Designing a nanobody against CutA1

The target was CutA1, a divalent ion tolerance protein from Burkholderiaceae: MISNIVNAQGLDHMTDTVVLILTTLPSTEAAATLSRQALDTKFAACVTQFAPVHSRYFWQGKFEETEEIVLLFKTTVEMAPKLKEWIARHHPYQTPEILSWPTSAHPAYAQWVAATGLQ

The starting nanobody, numbered sequentially along its chain, was: QVQLVEYGGGSVQAGGYLRLSCVASGSIFSDYAMGWYRQAPGKERELVASITSYGTTNYADSVKGRFTISRDNAKNTVYLQMNSLKPEDTAVYYCAAIRRKGDSADYWGQGTQVTVSS

Backbone model:
Amino acid sequence: MISNIVNAQGLDHMTDTVVLILTTLPSTEAAATLSRQALDTKFAACVTQFAPVHSRYFWQGKFEETEEIVLLFKTTVEMAPKLKEWIARHHPYQTPEILSWPTSAHPAYAQWVAATGLQ
Amino acid sequence: QVQLVEYGGGSVQAGGYLRLSCVASGSIFSDYAMGWYRQAPGKERELVASITSYGTTNYADSVKGRFTISRDNAKNTVYLQMNSLKPEDTAVYYCAAIRRKGDSADYWGQGTQVTVSS
Repeated sequence: MISNIVNAQGLDHMTDTVVLILTTLPSTEAAATLSRQALDTKFAACVTQFAPVHSRYFWQGKFEETEEIVLLFKTTVEMAPKLKEWIARHHPYQTPEILSWPTSAHPAYAQWVAATGLQ
Repeated sequence: QVQLVEYGGGSVQAGGYLRLSCVASGSIFSDYAMGWYRQAPGKERELVASITSYGTTNYADSVKGRFTISRDNAKNTVYLQMNSLKPEDTAVYYCAAIRRKGDSADYWGQGTQVTVSS
């Protein structure tokens, strides 16, 4: 049973990492659709939809404010590049906000996230 | 600089169909989402349909299931197939190029009239 020790130690640091990906959508319907489709691909283990927010910015010299829906995706280091590209291709915006960062996670949660891509 | 020219407008009976096209001149068509907007007399201009360079579409609720947007990047052309037309679809239809969001246009065509008679 020596092989389990090497695998557990080598995997603990990698399996403790979850990549978060944030994007914004124009409506609850668009957000729900993108969320379900992303989960169907197995590229994301979980998608959290936030309550509506206000996005504020300048565009062509004009101040704009719009209501948007934030989605937060949870995935692995390995799957994050595929998920980011998938979100961009299926997003209703041409140049969508897509931000990602790694985070350390509770080990059991990180292991659960990692298991999604094995199915 | 993008310039947009619409074609295919006209008059049709209710229940009929029309196909609009929009040809973009300029070198950066593939960097834009393309959209169709319409403006009926006395109303604000509204988004009808949009399509990203990746082919992702969005439709106004009033046209879902009846209208189809498509694009041919090799020909710098976007299309709007309009089926099951209703008098309420009567408007000037504008082609638009959108860099950032599907509901904010950077460039506009001159518009083409669509008239649907009962």

All structures and binding outcomes here came from prediction, and none was measured.

1. The first variant combined p.Arg100Lys and p.Lys101His in the binder's CDR3 loop. Predicted affinity worsened relative to the starting design, which remained the incumbent, or best design so far. Arg100 had rested against target Trp59, and Lys101 against target Tyr57, Glu68 and Tyr93. The variant could not be placed reliably on the target, so its contacts were unknown and neither edit could be blamed alone.

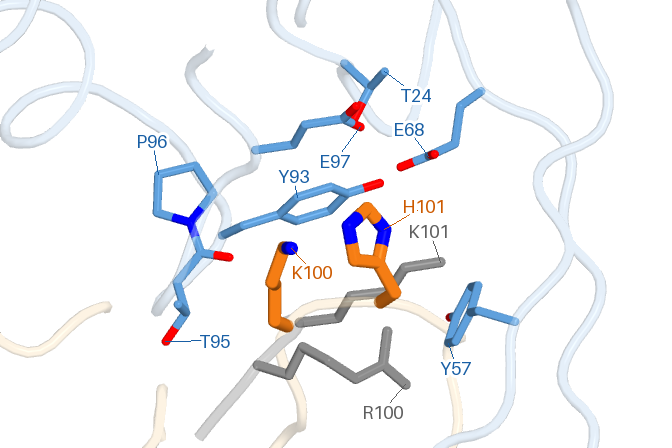
The edits p.Arg100Lys and p.Lys101His near target Tyr57, Glu68 and Tyr93, with old side chains gray, new ones orange and target residues blue. Here and below, any dashes link polar atoms that lie close in one sampled model; the text follows the consensus of the predictions, so the two can differ.

2. The pair p.Asp31Ser in CDR1 and p.Ser53Leu in CDR2 amounted to a predicted loss for binding. Asp31 had only grazed target Gln94, whereas Ser53 had hydrogen-bonded to it through both backbone and side chain. Leucine has no hydroxyl to offer, a plausible cause of the loss, although no dependable pose emerged to show this.

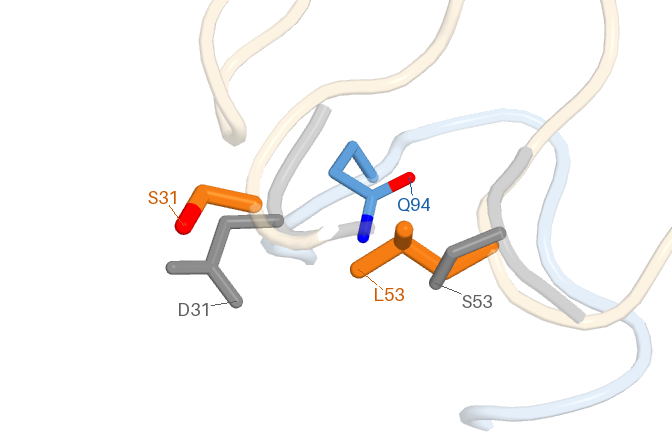
The edits p.Asp31Ser and p.Ser53Leu beside target Gln94, laid onto the incumbent's pose.

3. In the variant with p.Asp31Tyr and p.Arg99Thr, computed recognition of the target was poorer than in the incumbent. Asp31 had lain at the fringe of target Gln94, and Arg99 in CDR3 had used its backbone to hydrogen-bond to target Thr95. Threonine could in principle keep that bond, and the new placement was uncertain, so the contacts did not explain the result.

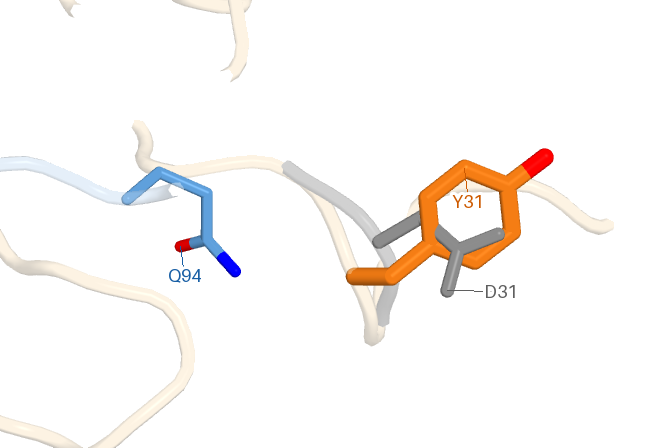
The edit p.Asp31Tyr beside target Gln94, superposed on the incumbent's pose.

4. Incorporating p.Tyr32His in CDR1 and p.Tyr54Asp in CDR2 reduced predicted affinity. Tyr32 had scarcely reached target Gln94, but Tyr54 had leaned on Ala88 and Arg89 in a target helix. The variant had no trustworthy pose. Trading a broad ring for a short carboxylate may have cost packing, though the two edits were not separated.

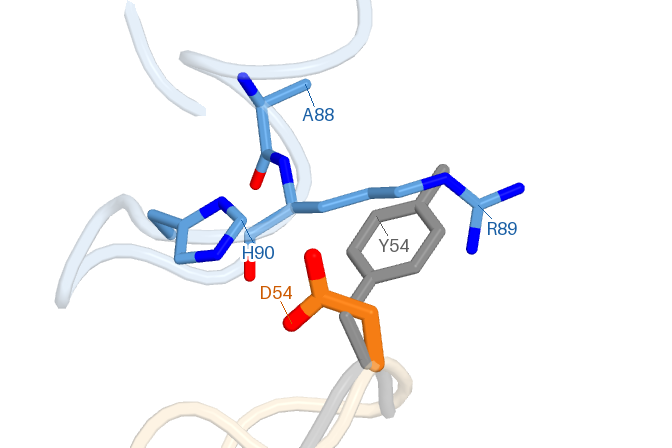
The edit p.Tyr54Asp near target Ala88, Arg89 and His90, laid onto the incumbent's pose.

5. Next came p.Arg100Tyr in CDR3: modelled binding improved over the incumbent. Arginine had packed only against target Trp59, while tyrosine kept that contact and also reached target Tyr57 and Thr95. A flat ring probably suited the aromatic side chains of this strand better than a flexible, charged chain did. The edit was carried forward in the new incumbent.

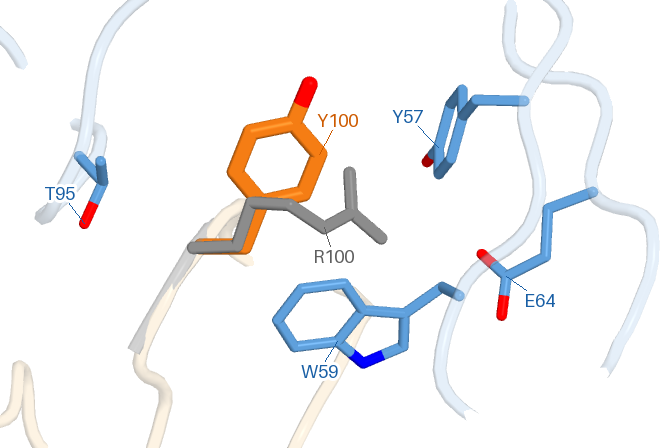
The edit p.Arg100Tyr with target Tyr57, Trp59, Glu64 and Thr95.

6. With p.Tyr100Asp and p.Lys101Thr in place, the target was predicted to be engaged far worse than by the incumbent. Tyr100 had covered target Tyr57, Trp59 and Thr95, and Lys101 had supplemented its packing with a salt bridge to target Glu68. Removing the ring and the positive charge together probably stripped CDR3 of much of its hold, and no reliable complex was obtained.

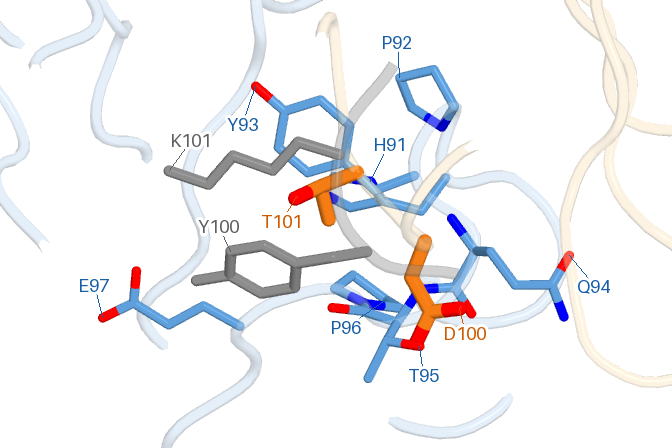
The edits p.Tyr100Asp and p.Lys101Thr near target Tyr93, Gln94 and Thr95, superposed on the incumbent's pose.

7. The next variant carried p.Asp31Gly and p.Tyr100Glu. Predicted affinity worsened sharply, and the binder's position became uncertain. Asp31 had made little contact with target Gln94, so the likelier cause was a carboxylate replacing the ring that lay on target Tyr57 and Trp59. Glycine might also have loosened CDR1.

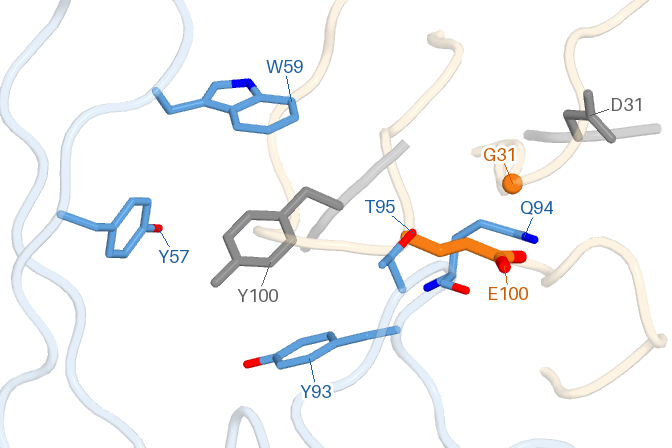
The edits p.Asp31Gly and p.Tyr100Glu near target Tyr57, Trp59 and Gln94, laid onto the incumbent's pose.

8. The single edit p.Arg99Leu made essentially no difference to predicted binding. Leucine, like arginine, lay against target Trp59 and hydrogen-bonded through its backbone to target Thr95. A main-chain bond can survive a change of side chain, and the positive charge appeared dispensable. The incumbent kept Arg99.

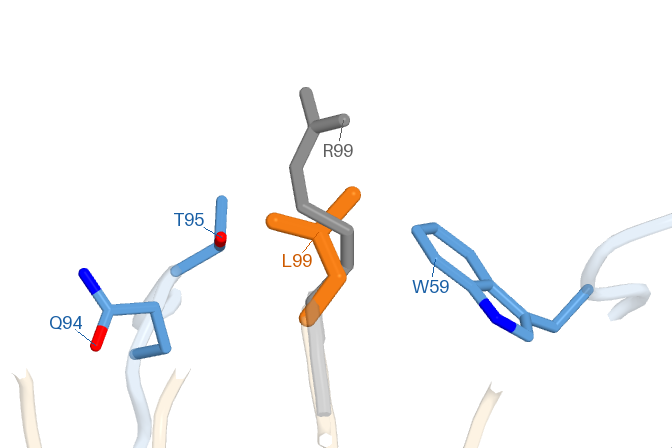
The edit p.Arg99Leu with target Trp59, Gln94 and Thr95.

9. In the variant with p.Tyr32Arg and p.Tyr100Ile, computed recognition was far poorer than in the incumbent. Tyr32 had just brushed target Gln94, while Tyr100 had spanned target Tyr57, Trp59 and Thr95. The new contacts could not be assigned. Branched isoleucine may have been a poor substitute for a flat ring despite being hydrophobic, but the added charge in CDR1 could also have contributed.

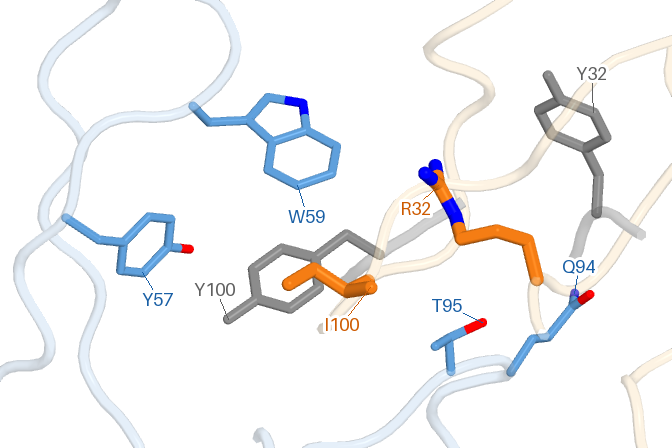
The edits p.Tyr32Arg and p.Tyr100Ile with target Tyr57, Trp59, Gln94 and Thr95.

10. Incorporating p.Thr52Ser in CDR2 greatly reduced predicted affinity. Thr52 had sat against Pro92 in a target loop, and with serine no convincing pose was found. The edit kept the hydroxyl and removed only a methyl group. That methyl presumably either filled space against the proline ring or helped hold CDR2 in shape, a reminder that a conservative edit can have a large effect.

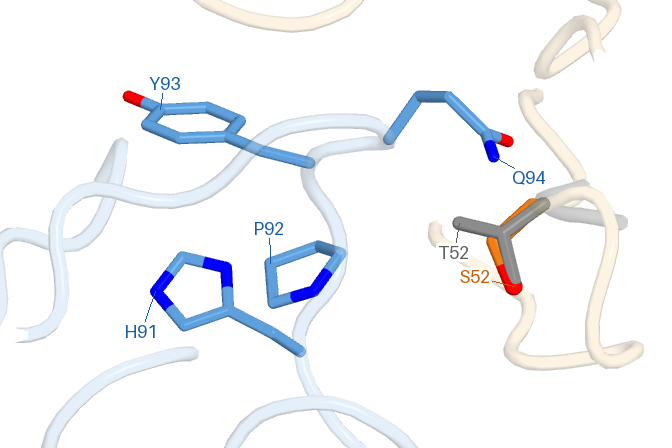
The edit p.Thr52Ser near target His91, Pro92, Tyr93 and Gln94, superposed on the incumbent's pose.

11. Then came p.Ser50Asn in CDR2 with p.Tyr100Asp: modelled binding deteriorated steeply against the incumbent. Ser50 had been only in marginal contact with target Pro92, and the variant could not be positioned with confidence. Losing the ring against target Tyr57 and Trp59 was again a reasonable explanation, though crowding by the larger asparagine was not excluded.

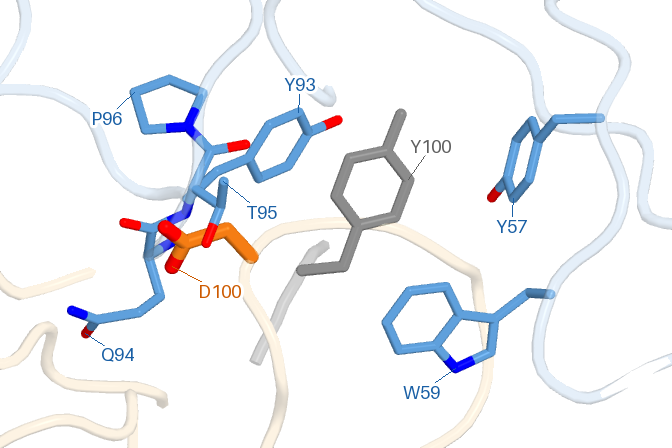
The edit p.Tyr100Asp near target Tyr57, Trp59 and Thr95, laid onto the incumbent's pose.

12. With p.Thr52Ser and p.Tyr54Arg in place, predicted engagement was far worse than the incumbent's. Thr52 had met target Pro92 and Tyr54 had met target Arg89, but the new arrangement was unresolved. An arginine facing Arg89 might have been repelled. However, p.Thr52Ser alone had already produced a large loss, so this variant said little about binder position 54.

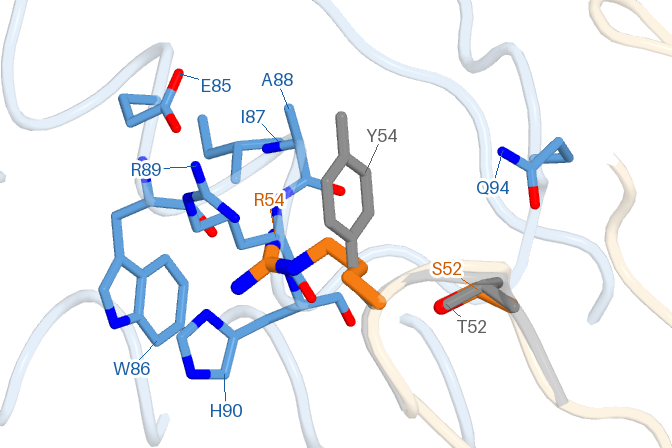
The edits p.Thr52Ser and p.Tyr54Arg near target Ala88, Arg89 and Gln94, superposed on the incumbent's pose.

13. Another variant paired p.Tyr32Asp with p.Lys101Asp. Computed affinity fell heavily, and no well-defined complex emerged. Tyr32 had hardly touched target Gln94, whereas Lys101 had lain along target Tyr57 and Tyr93 and formed a salt bridge with Glu68. Reversing that charge plausibly turned attraction into repulsion, although the share of each edit was unknown.

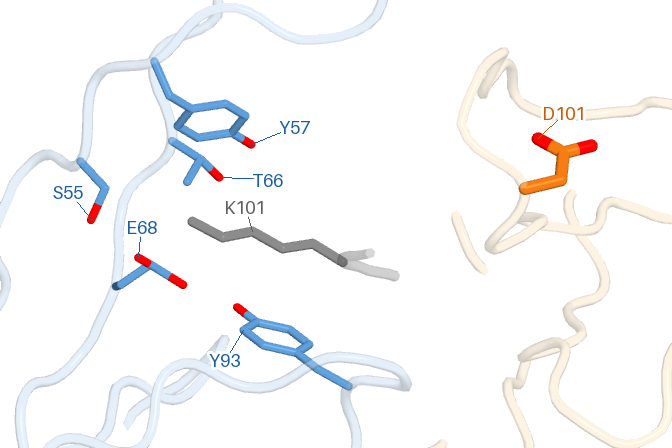
The edit p.Lys101Asp near target Tyr57, Glu68 and Tyr93, laid onto the incumbent's pose.

14. Together, p.Arg99Leu and p.Asp103Phe in CDR3 were a large predicted gain for binding. Asp103 had merely skimmed target Thr66, but phenylalanine settled against target Pro26, Pro92 and Tyr93, whose rings offered a largely nonpolar surface. Leu99 kept the backbone hydrogen bond to target Thr95 and added a bond between their main chains, while no longer packing against target Trp59. Elsewhere, binder Thr52 gained contact with target Gln94, and binder Lys101 and Asp106 with target Trp59. In exchange, binder Tyr100 left target Tyr57, and Lys101 gave up target Tyr93 and the salt bridge to Glu68. Since p.Arg99Leu alone had been neutral, Phe103 probably drove the gain, though the edits may have cooperated. Both were carried forward.

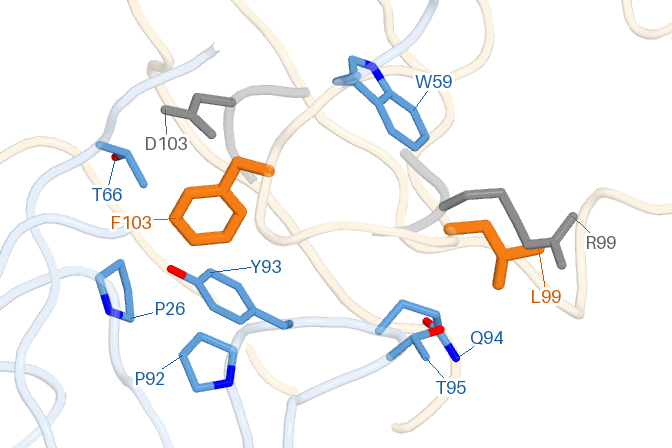
The edits p.Arg99Leu and p.Asp103Phe with target Pro26, Trp59, Thr66, Pro92, Tyr93 and Thr95.

15. In the variant with p.Ser53Tyr and p.Phe103Val, predicted recognition was far poorer than in the new incumbent. Tyr53 retained the backbone hydrogen bond to target Gln94 but lost the one from the side chain. Val103 lay against target Thr66, apparently too short to reach Pro26, Pro92 and Tyr93. Binder Lys101 moved from target Trp59 back to Tyr93 and Glu68, yet the restored salt bridge did not compensate. Either edit, or both, could have caused the loss.

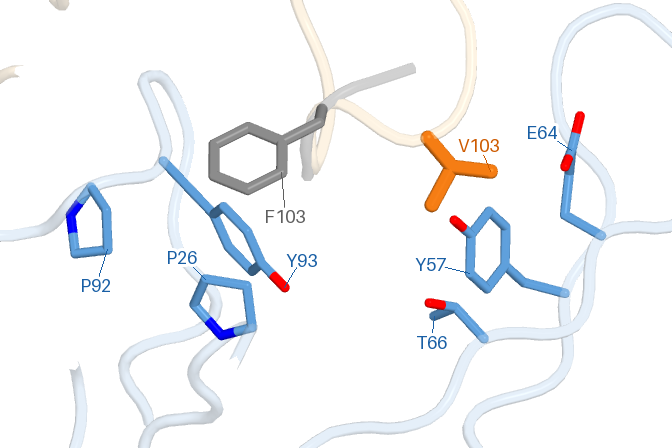
The edit p.Phe103Val with target Pro26, Thr66, Pro92 and Tyr93.

16. Incorporating p.Thr56Val and p.Asn58Tyr in CDR2 raised predicted affinity. Valine lacked the hydroxyl with which Thr56 had bonded to the backbone of target Arg89, but it stayed against target His90 and His91 and added Pro92. Asn58 had contacted only target Pro92, whereas tyrosine also extended over Pro26, Ser27 and Ala30. Broader packing seemingly outweighed the lost hydrogen bond, though neither edit was tested alone. Both were kept.

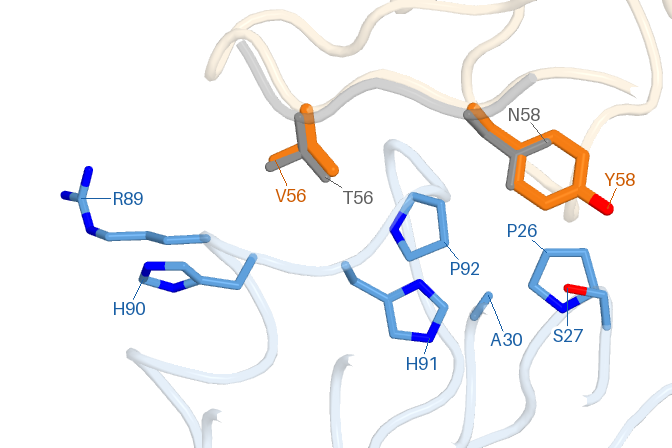
The edits p.Thr56Val and p.Asn58Tyr with target Pro26, Ser27, Ala30 and Arg89 through Pro92.

This last variant was the best design overall, with predicted binding far better than at the start and a confidently modelled interface. It carried p.Thr56Val, p.Asn58Tyr, p.Arg99Leu, p.Arg100Tyr and p.Asp103Phe.

Its sequence was: QVQLVEYGGGSVQAGGYLRLSCVASGSIFSDYAMGWYRQAPGKERELVASITSYGVTYYADSVKGRFTISRDNAKNTVYLQMNSLKPEDTAVYYCAAILYKGFSADYWGQGTQVTVSS

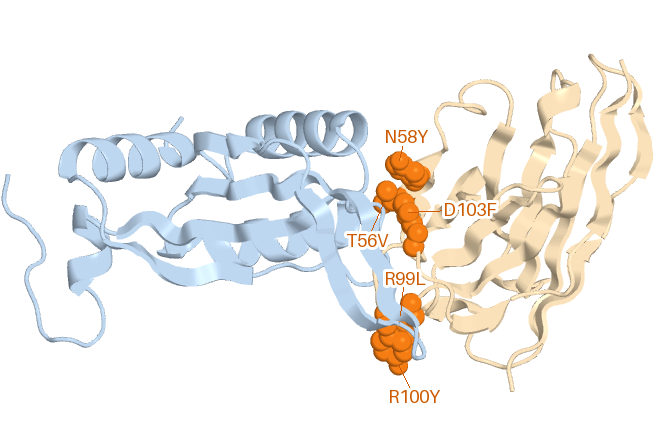
The whole final complex, with the target pale blue, the binder pale orange and the side chains that differ from the start as orange spheres.

The predictions favored aromatic side chains against the target's prolines and aromatic residues. On the binder, that meant phenylalanine at 103 against target Pro26, Pro92 and Tyr93, and tyrosine at 100 against target Trp59. Valine at 56 and tyrosine at 58 were favored as a pair around target Pro92, with threonine at 52 against the same proline and Tyr54 retained beside target Arg89.

The favored designs also kept polar anchors on the target loop: binder Ala33 and Ser53 hydrogen-bonded to Gln94, and the backbone of binder residue 99, whether arginine or leucine, bonded to Thr95. Lysine remained at binder position 101, although its salt bridge appeared expendable. In the final model, binder Ser104, Ala105 and Asp106 also gathered around target Trp59, and framework Lys64 paired with target Glu29.

The clearest change to avoid was shrinking binder Thr52 to serine. On the weaker evidence of paired edits, the predictions also disfavored bulky residues at binder position 53, charged ones at 54, replacement of Lys101, and loss of the aromatic ring at 100 or 103.